Nanobody variants against a YchJ family metal-binding protein

The target was a YchJ family metal-binding protein from Micrococcales.

Target sequence: MPETAEQLMRSRYSAFVAGLAPYLLATWHESTRPQELELDPQMRWTGLEIITTRSGGAEASRGVVEFAAHYLEGQREAQQHEVSTFVRENGAWFYLDAL

Starting nanobody, numbered sequentially rather than by an antibody scheme: QVQLQESGGGLVQPGGSLRLSCAASGFTYDDYTESWVRQAPGEGREWVSDIVSRGGKTFYADSVKGRFTIARDNVKNTLYLLMDSLKSDDTAVYYCARRPPPTSWPFPKEVHWGQGTQVTVSS

This is the structural model for those sequences.
């Protein structure tokens, strides 16, 4: 189980790459969780870059992770840049939302 | 066309209080998150607080928890940030932002931002 917000973010990136929608929904905070999550099976993910983190350590209850997720759009490299917020409830980290 | 307009910033002494407002217009979706985000001179943007339209649940950065309160008036379509016990570290331009929930991945960046309002905490 992820002990930090960054660990959760890395695990969710892996779940996006692997198309594991149930894991993504289970780690999504219920207040912001979508009813359905559609993943594009044609996505060619090429890596994850953690840019900065704020809080989100093992003893924190809130965390912020700024990252770039790299992928191919045809033959061109592109990226999804995101500042994601996380909350810990009952000992478990959840993805809350992104900016 | 959508619009977010912040107001209520100003100069205040340490320990003082302010209420920021963010009037929203033109949005057509009912499911969204609104945020306050601040940026001090020479620094990156710092997330401050969220309020989620579904259920009205609120979240705060640890740096402001217990001092700031996010609230929403749905009739006026206006977001508020009530700031108490202000410190010099709270000096920043405060932005409101609104976005719908994501429906796909990679998520489109559909975040709408206001113009910002300056808060200065100085003796």
């Amino acid at each position: 189980m992820p002990e930090t917000a960054e660990q959760l973010m890395r695990s969710r990136y892996s779940a996006f790459v692997a198309g594991l929608a149930p894991y993504l929904l289970a780690t999504w905070h219920e207040s912001t969780r979508p009813q359905e999550l559609e993943l594009d099976p044609q996505m060619r993910w090429t890596g994850l870059e953690i840019i900065t983190t704020r809080s989100g350590g093992a003893e924190a209850s809130r965390g912020v992770v700024e990252f770039a997720a790299h992928y191919l759009e045809g033959q061109r490299e592109a990226q999804q840049h995101e500042v994601s917020t996380f909350v810990r409830e009952n000992g478990a980290w959840f993805y809350l939302d992104a900016l | 066309q959508v619009q977010l307009q912040e107001s209520g910033g100003g100069l205040v002494q340490p320990g003082g209080s302010l209420r920021l407002s963010c009037a929203a217009s033109g949005f057509t979706y009912d499911d969204y998150t609104e945020s306050w985000v601040r940026q001090a001179p020479g620094e990156g943007r710092e997330w401050v607080s969220d309020i989620v339209s579904r259920g009205g649940k609120t979240f705060y950065a640890d740096s402001v928890k217990g001092r700031f309160t996010i609230a929403r008036d749905n009739v006026k379509n206006t977001l508020y940030l009530l700031m108490d016990s202000l410190k010099s570290d709270d000096t920043a331009v405060y932005y409101c932002a609104r976005r719908p929930p994501p429906t796909s991945w990679p998520f489109p960046k559909e975040v709408h931002w206001g113009q910002g309002t300056q808060v200065t905490v100085s003796s």

Every structure, and every judgment that binding rose, fell or held steady, was computed rather than measured.

1. Against the starting design, the binder mutation F to D at position 107, in CDR3, was predicted to be better. The phenylalanine had rested against target F16 and W28, with a backbone hydrogen bond to target Q80. Aspartate gave up that packing, and its backbone bonded to target E82 instead. Among other shifts, binder P102 reached target D97, and binder W105 traded target W45 for M9. Removing the ring may have let the loop settle more comfortably. This variant became the incumbent, the design to build on.

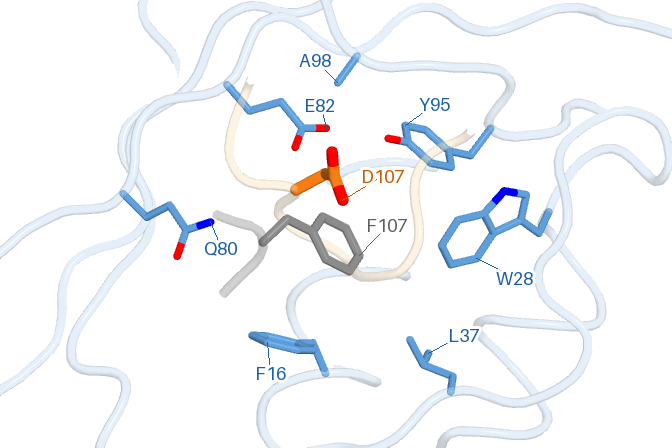
F to D at position 107 near target F16, W28, Q80 and E82, with the old side chain gray, the new one orange and target residues blue. Each close-up shows one of several predicted models, with close polar atoms joined by dashes; the description keeps to bonds found in a majority of the models.

2. From what the model said, D to S at position 107 likely had little effect on binding. Serine lost the backbone bond to target E82 and only grazed target Q80, while binder P106 also drew away from E82. The earlier gain therefore probably owed more to shedding phenylalanine than to adding a charge. The incumbent kept D107.

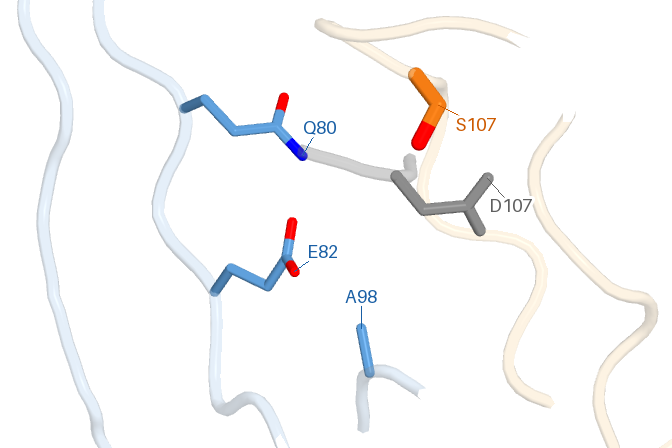
D to S at position 107, with target Q80, E82 and A98.

3. On a quick pass, F to D at position 59 with K to I at position 109 seemed to hurt predicted binding badly. Binder F59, in CDR2, had lain against target H29, V87 and L96, whereas K109, in CDR3, had no steady partner. The variant could not be placed reliably on the target. A carboxylate would suit that largely hydrophobic patch poorly, though the two mutations were not separated.

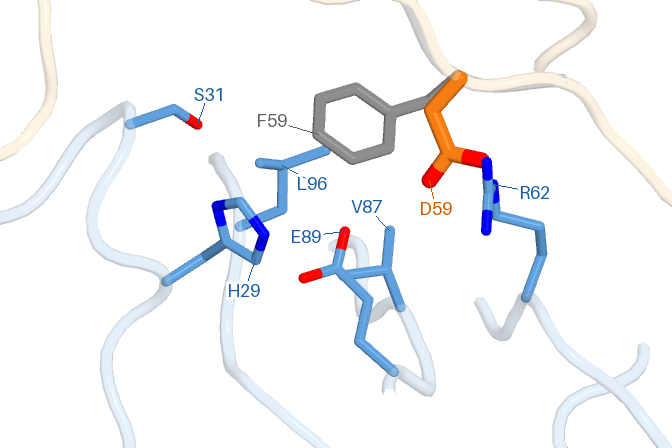
F to D at position 59, laid onto the incumbent's pose, with target H29, V87 and L96.

4. Compared with the incumbent, K to H at position 57 with S to M at position 104 was predicted to be far worse. Binder K57, in CDR2, had touched target H29 and formed a salt bridge with target E89, while S104, in CDR3, skimmed target W28 and L37. No dependable complex emerged. Lost charge, added bulk or both could have been responsible.

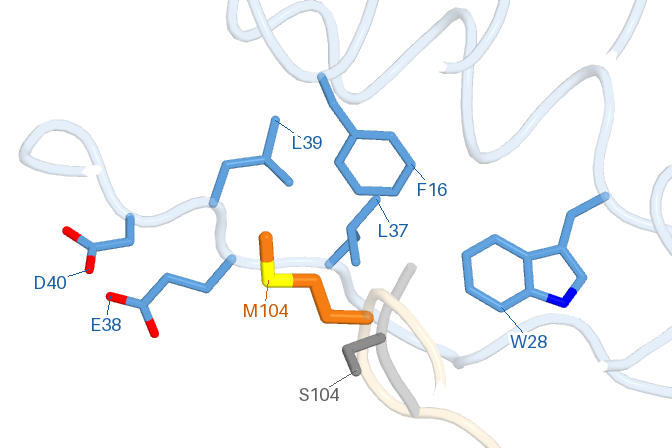
S to M at position 104, with target F16, W28 and L37.

5. By the model's account, K to S at position 57 with V to T at position 111 likely left binding about the same. Serine gave up target H29 and E89 and merely brushed target S31. Threonine, in CDR3, kept valine's contact with target L99 and added a hydrogen bond to its backbone. Either the salt bridge to E89 was dispensable or gains elsewhere offset it. Neither mutation was carried forward.

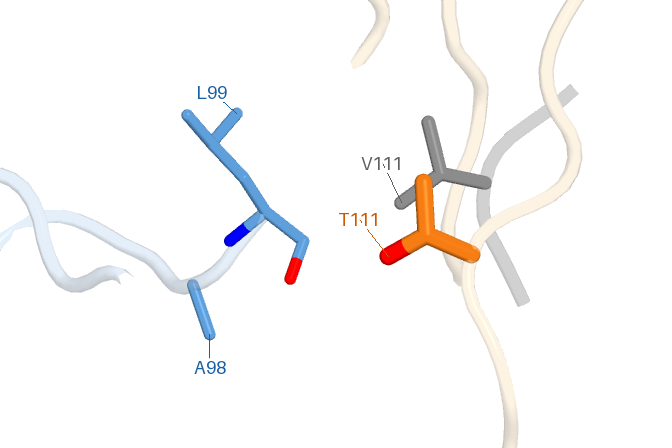
V to T at position 111, with target A98 and L99.

6. At a glance, F to Y at position 59 seemed to weaken modelled binding severely. Tyrosine added only a hydroxyl to the ring that had met target H29, V87 and L96, yet the variant found no convincing fit. The site may have lacked room for that oxygen, or a partner to bond with it.

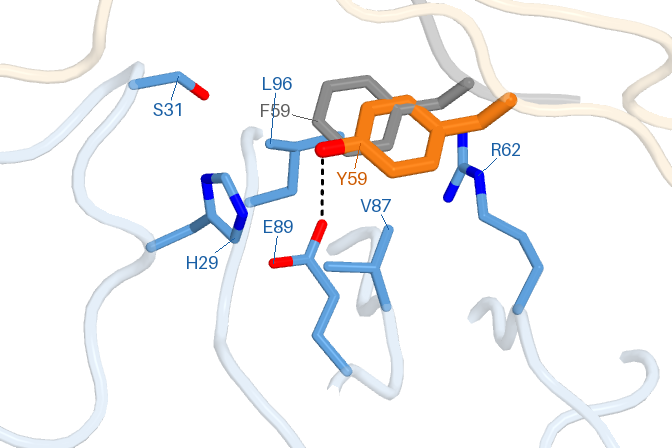
F to Y at position 59, with target H29, V87 and L96.

7. Set against the incumbent, T to G at position 103 with K to R at position 109 was predicted to be far better. Glycine, like threonine before it, hardly reached target W28 and L37. Arginine formed a salt bridge with target D97, where lysine had held no steady contact. Binder P102 also gained target T32, and binder W105 regained target W45. Arginine's broad charged tip suits a carboxylate, and glycine may have eased the CDR3 turn, but neither was tested alone. Both joined D107 in the new incumbent.

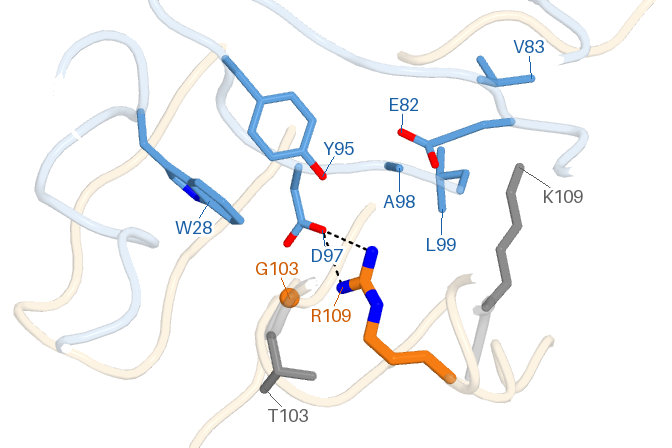
K to R at position 109 and T to G at position 103, with target W28, Y95 and D97.

8. According to the model, F to Q at position 59 with A to V at position 97 likely diminished binding greatly. Binder A97, at the base of CDR3, had only grazed target L99. With no trustworthy structure, the cause was uncertain. Polar glutamine may have been a poor substitute for the ring against target H29, V87 and L96, or valine may have crowded the loop's base.

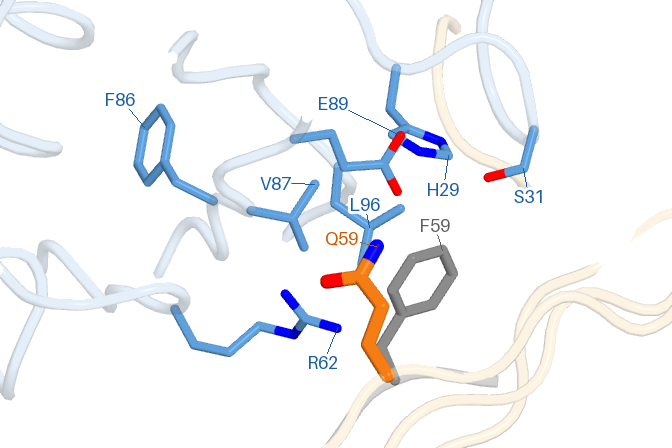
F to Q at position 59, laid onto the incumbent's pose, with target H29, V87 and L96.

9. On a first look, K to S at position 57 with P to G at position 106 seemed to cut predicted binding sharply. In this incumbent, binder K57 leaned only on target H29, while P106, in CDR3, sat against target M43 and Y71. The variant had no clear placement. Serine 57 had been tolerated in a different combination, so suspicion fell, without proof, on losing proline's packing and stiffness.

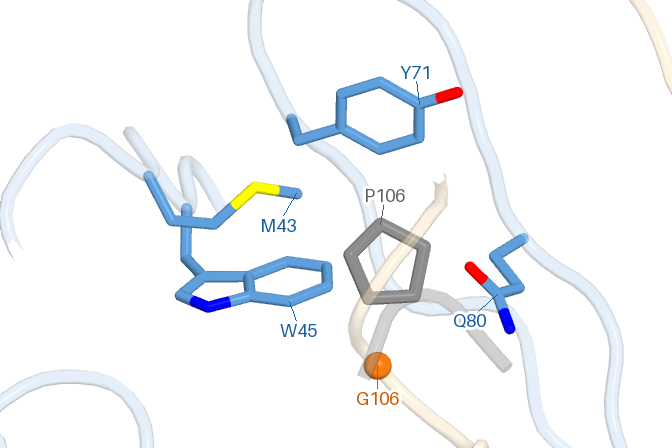
P to G at position 106, with target M43, W45 and Y71.

10. Relative to the incumbent, R to L at position 54 with S to K at position 104 was computed to be far worse. Binder R54, in CDR2, had hydrogen-bonded to the backbone of target S31 and R33, which a leucine side chain cannot do. Lysine brought length and charge to where serine had skimmed target F16, L37, E38 and L39. Either change might explain why no reliable complex appeared.

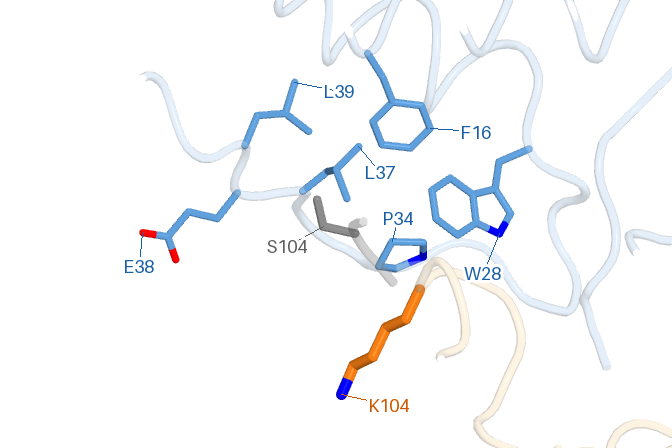
S to K at position 104, laid onto the incumbent's pose, with target F16, L37 and E38.

11. From what the model said, S to M at position 35 with F to W at position 59 likely reduced binding a great deal. Binder S35, in CDR1, had sat just within reach of target L99, and binder F59 had covered the patch around target V87. Both replacements were larger, so crowding was plausible, but the structure was too uncertain to show it.

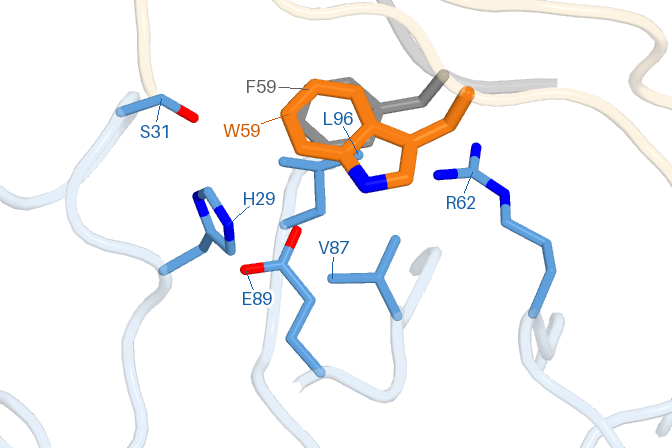
F to W at position 59, with target H29, V87 and L96.

12. On a quick pass, V to W at position 52 seemed to damage expected binding heavily. This CDR2 valine had nestled against S31 and T32 in a target loop. The variant lacked a credible fit, perhaps because the large indole pushed away the very loop that binder R54 gripped.

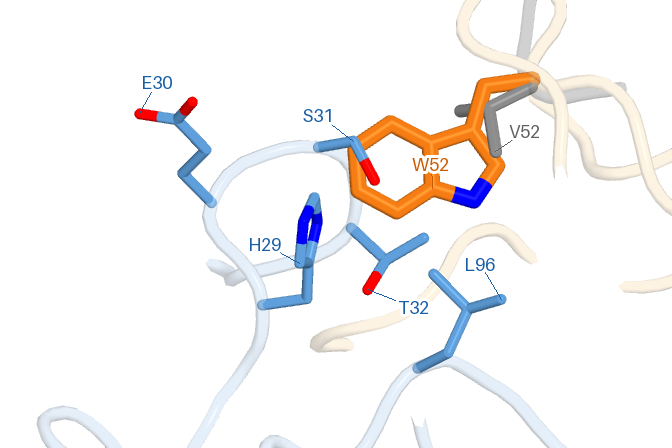
V to W at position 52, laid onto the incumbent's pose, with target S31 and T32.

13. Against the incumbent, A to K at position 97 with R to I at position 99 was predicted to be far worse. Binder R99, in CDR3, had formed a salt bridge with target D97, bonded to the backbone of target A98 and rested on target L99. Isoleucine could supply neither polar interaction, and lysine may have overfilled alanine's place near target L99. No dependable structure was available to separate these explanations.

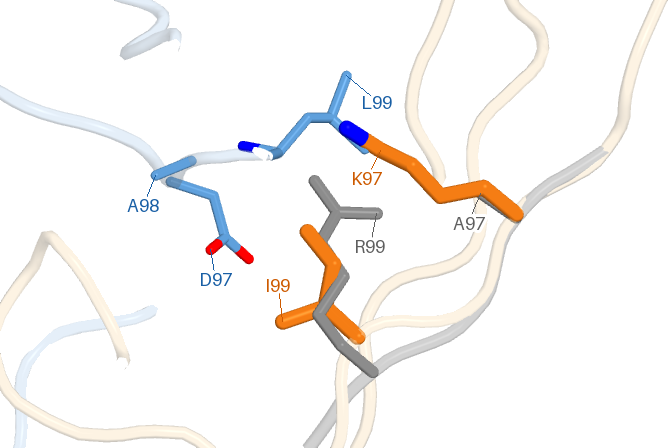
R to I at position 99 and A to K at position 97, laid onto the incumbent's pose, with target D97, A98 and L99.

14. By the model's account, F to M at position 59 likely weakened binding drastically. Methionine preserved hydrophobic character, yet gave no settled arrangement against target H29, V87 and L96. Taken with the other substitutions here, this suggested that the patch needed phenylalanine's particular size and flat shape.

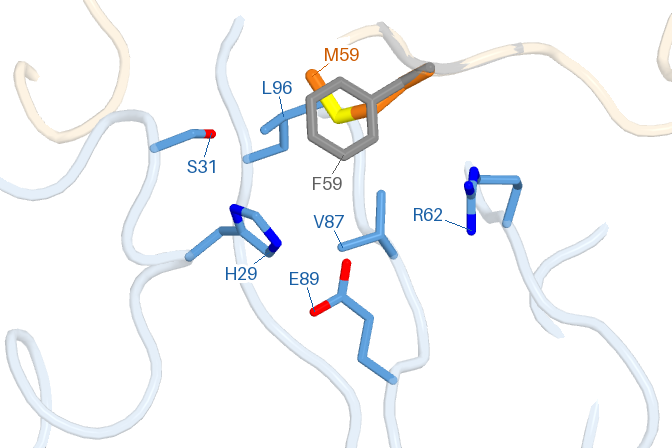
F to M at position 59, laid onto the incumbent's pose, with target H29, V87 and L96.

15. At a glance, V to S at position 52 with G to F at position 103 seemed to hurt modelled binding badly. The nanobody's placement became unreliable. Serine may have lost valine's snug contact with target S31 and T32, while phenylalanine may have strained or crowded CDR3 near target W28 and L37.

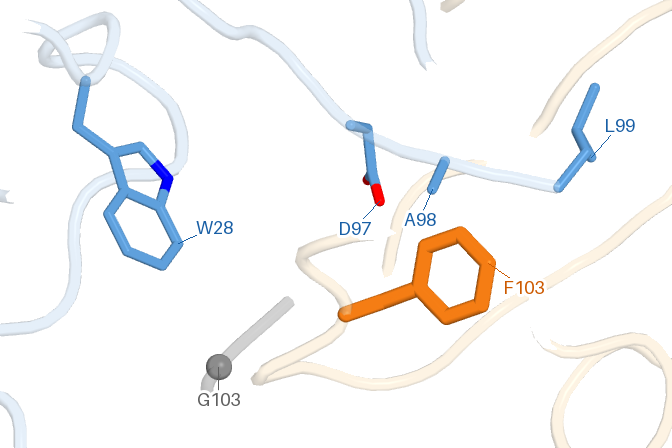
G to F at position 103, laid onto the incumbent's pose, with target W28 and D97.

16. Compared with the incumbent, S to F at position 104 was predicted to be far worse. Serine had made only glancing contact with target F16, L37, E38 and L39, but that apparently did not mean there was room for a ring, and no convincing complex emerged. A size limit would also fit the variants carrying methionine or lysine here.

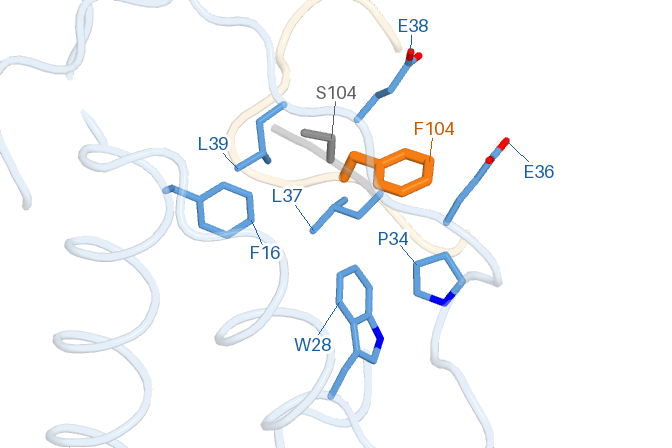
S to F at position 104, with target F16, L37, E38 and L39.

17. According to the model, S to Y at position 35 likely diminished binding greatly. The serine's faint contact with target L99 did not explain so large a loss, and the variant could not be placed with confidence. Tyrosine, and perhaps methionine earlier, may have taken space needed by target L99 or by the binder's own side chains.

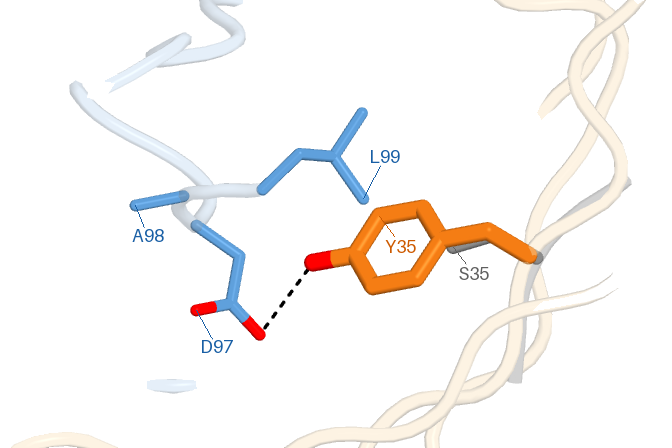
S to Y at position 35, with target D97, A98 and L99.

18. On a first look, W to V at position 105 seemed to lower predicted binding steeply. This CDR3 tryptophan had sat among target M9, Y13, F16, W45, F67, A69 and Q80, and hydrogen-bonded to target E82. The variant had no reliable fit, probably because valine could neither fill that aromatic pocket nor offer a side-chain hydrogen bond.

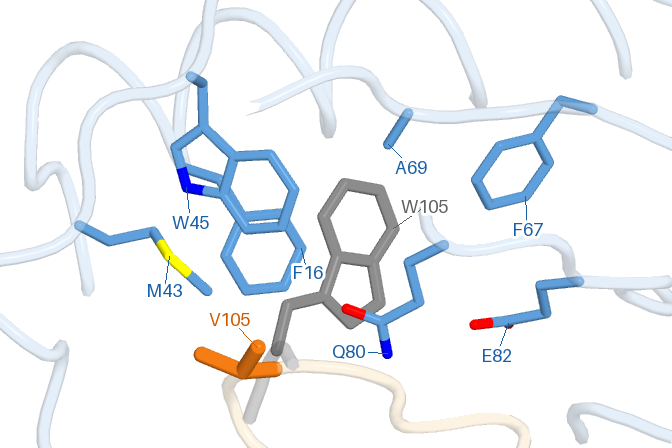
W to V at position 105, with target F16, W45, F67 and E82.

19. Set against the incumbent, R to G at position 54 was computed to be far worse. Glycine removed the side chain that had lain on target T32 and bonded to the backbone of target S31 and R33, and no trustworthy complex remained. Made alone, this mutation suggested that the arginine's grip mattered in its own right, consistent with the leucine variant.

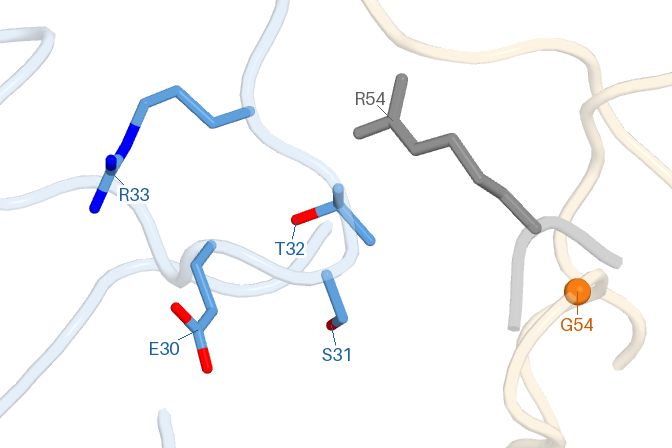
R to G at position 54, with target S31, T32 and R33.

The best design overall was variant 7, carrying F to D at position 107, T to G at position 103 and K to R at position 109. It was predicted to bind far better than the start, with a confidently modelled interface.

Final sequence: QVQLQESGGGLVQPGGSLRLSCAASGFTYDDYTESWVRQAPGEGREWVSDIVSRGGKTFYADSVKGRFTIARDNVKNTLYLLMDSLKSDDTAVYYCARRPPPGSWPDPREVHWGQGTQVTVSS

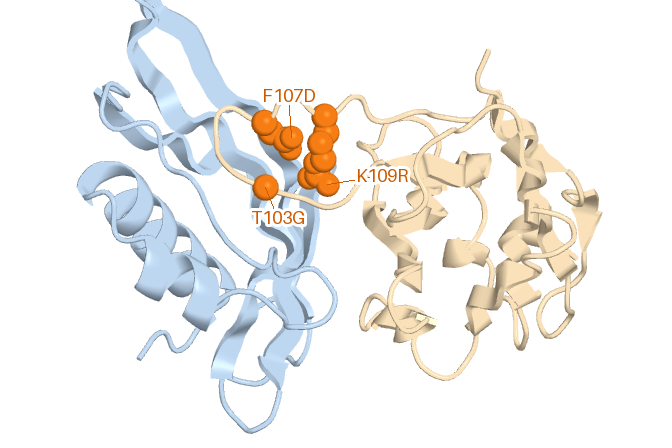
The whole final complex, with the target pale blue, the binder pale orange and the side chains that differ from the start as orange spheres.

Taken together, the predictions favored a binder with tryptophan at 105 in the target's aromatic pocket, phenylalanine at 59 against target H29, V87 and L96, and arginine at 54 beside a compact valine at 52 on the target loop around T32. On the weaker evidence of paired mutations, they also favored arginines at 99 and 109 facing target D97, glycine at 103, and proline at 106 against target M43 and Y71. Binder position 107 did better with a small polar residue than with phenylalanine, while serine at 57 and threonine at 111 were tolerated together. The predictions argued against replacing binder F59 even with a close relative, trimming binder R54 or W105, and adding bulk at binder positions 35, 52 or 104, however light the existing contact looked.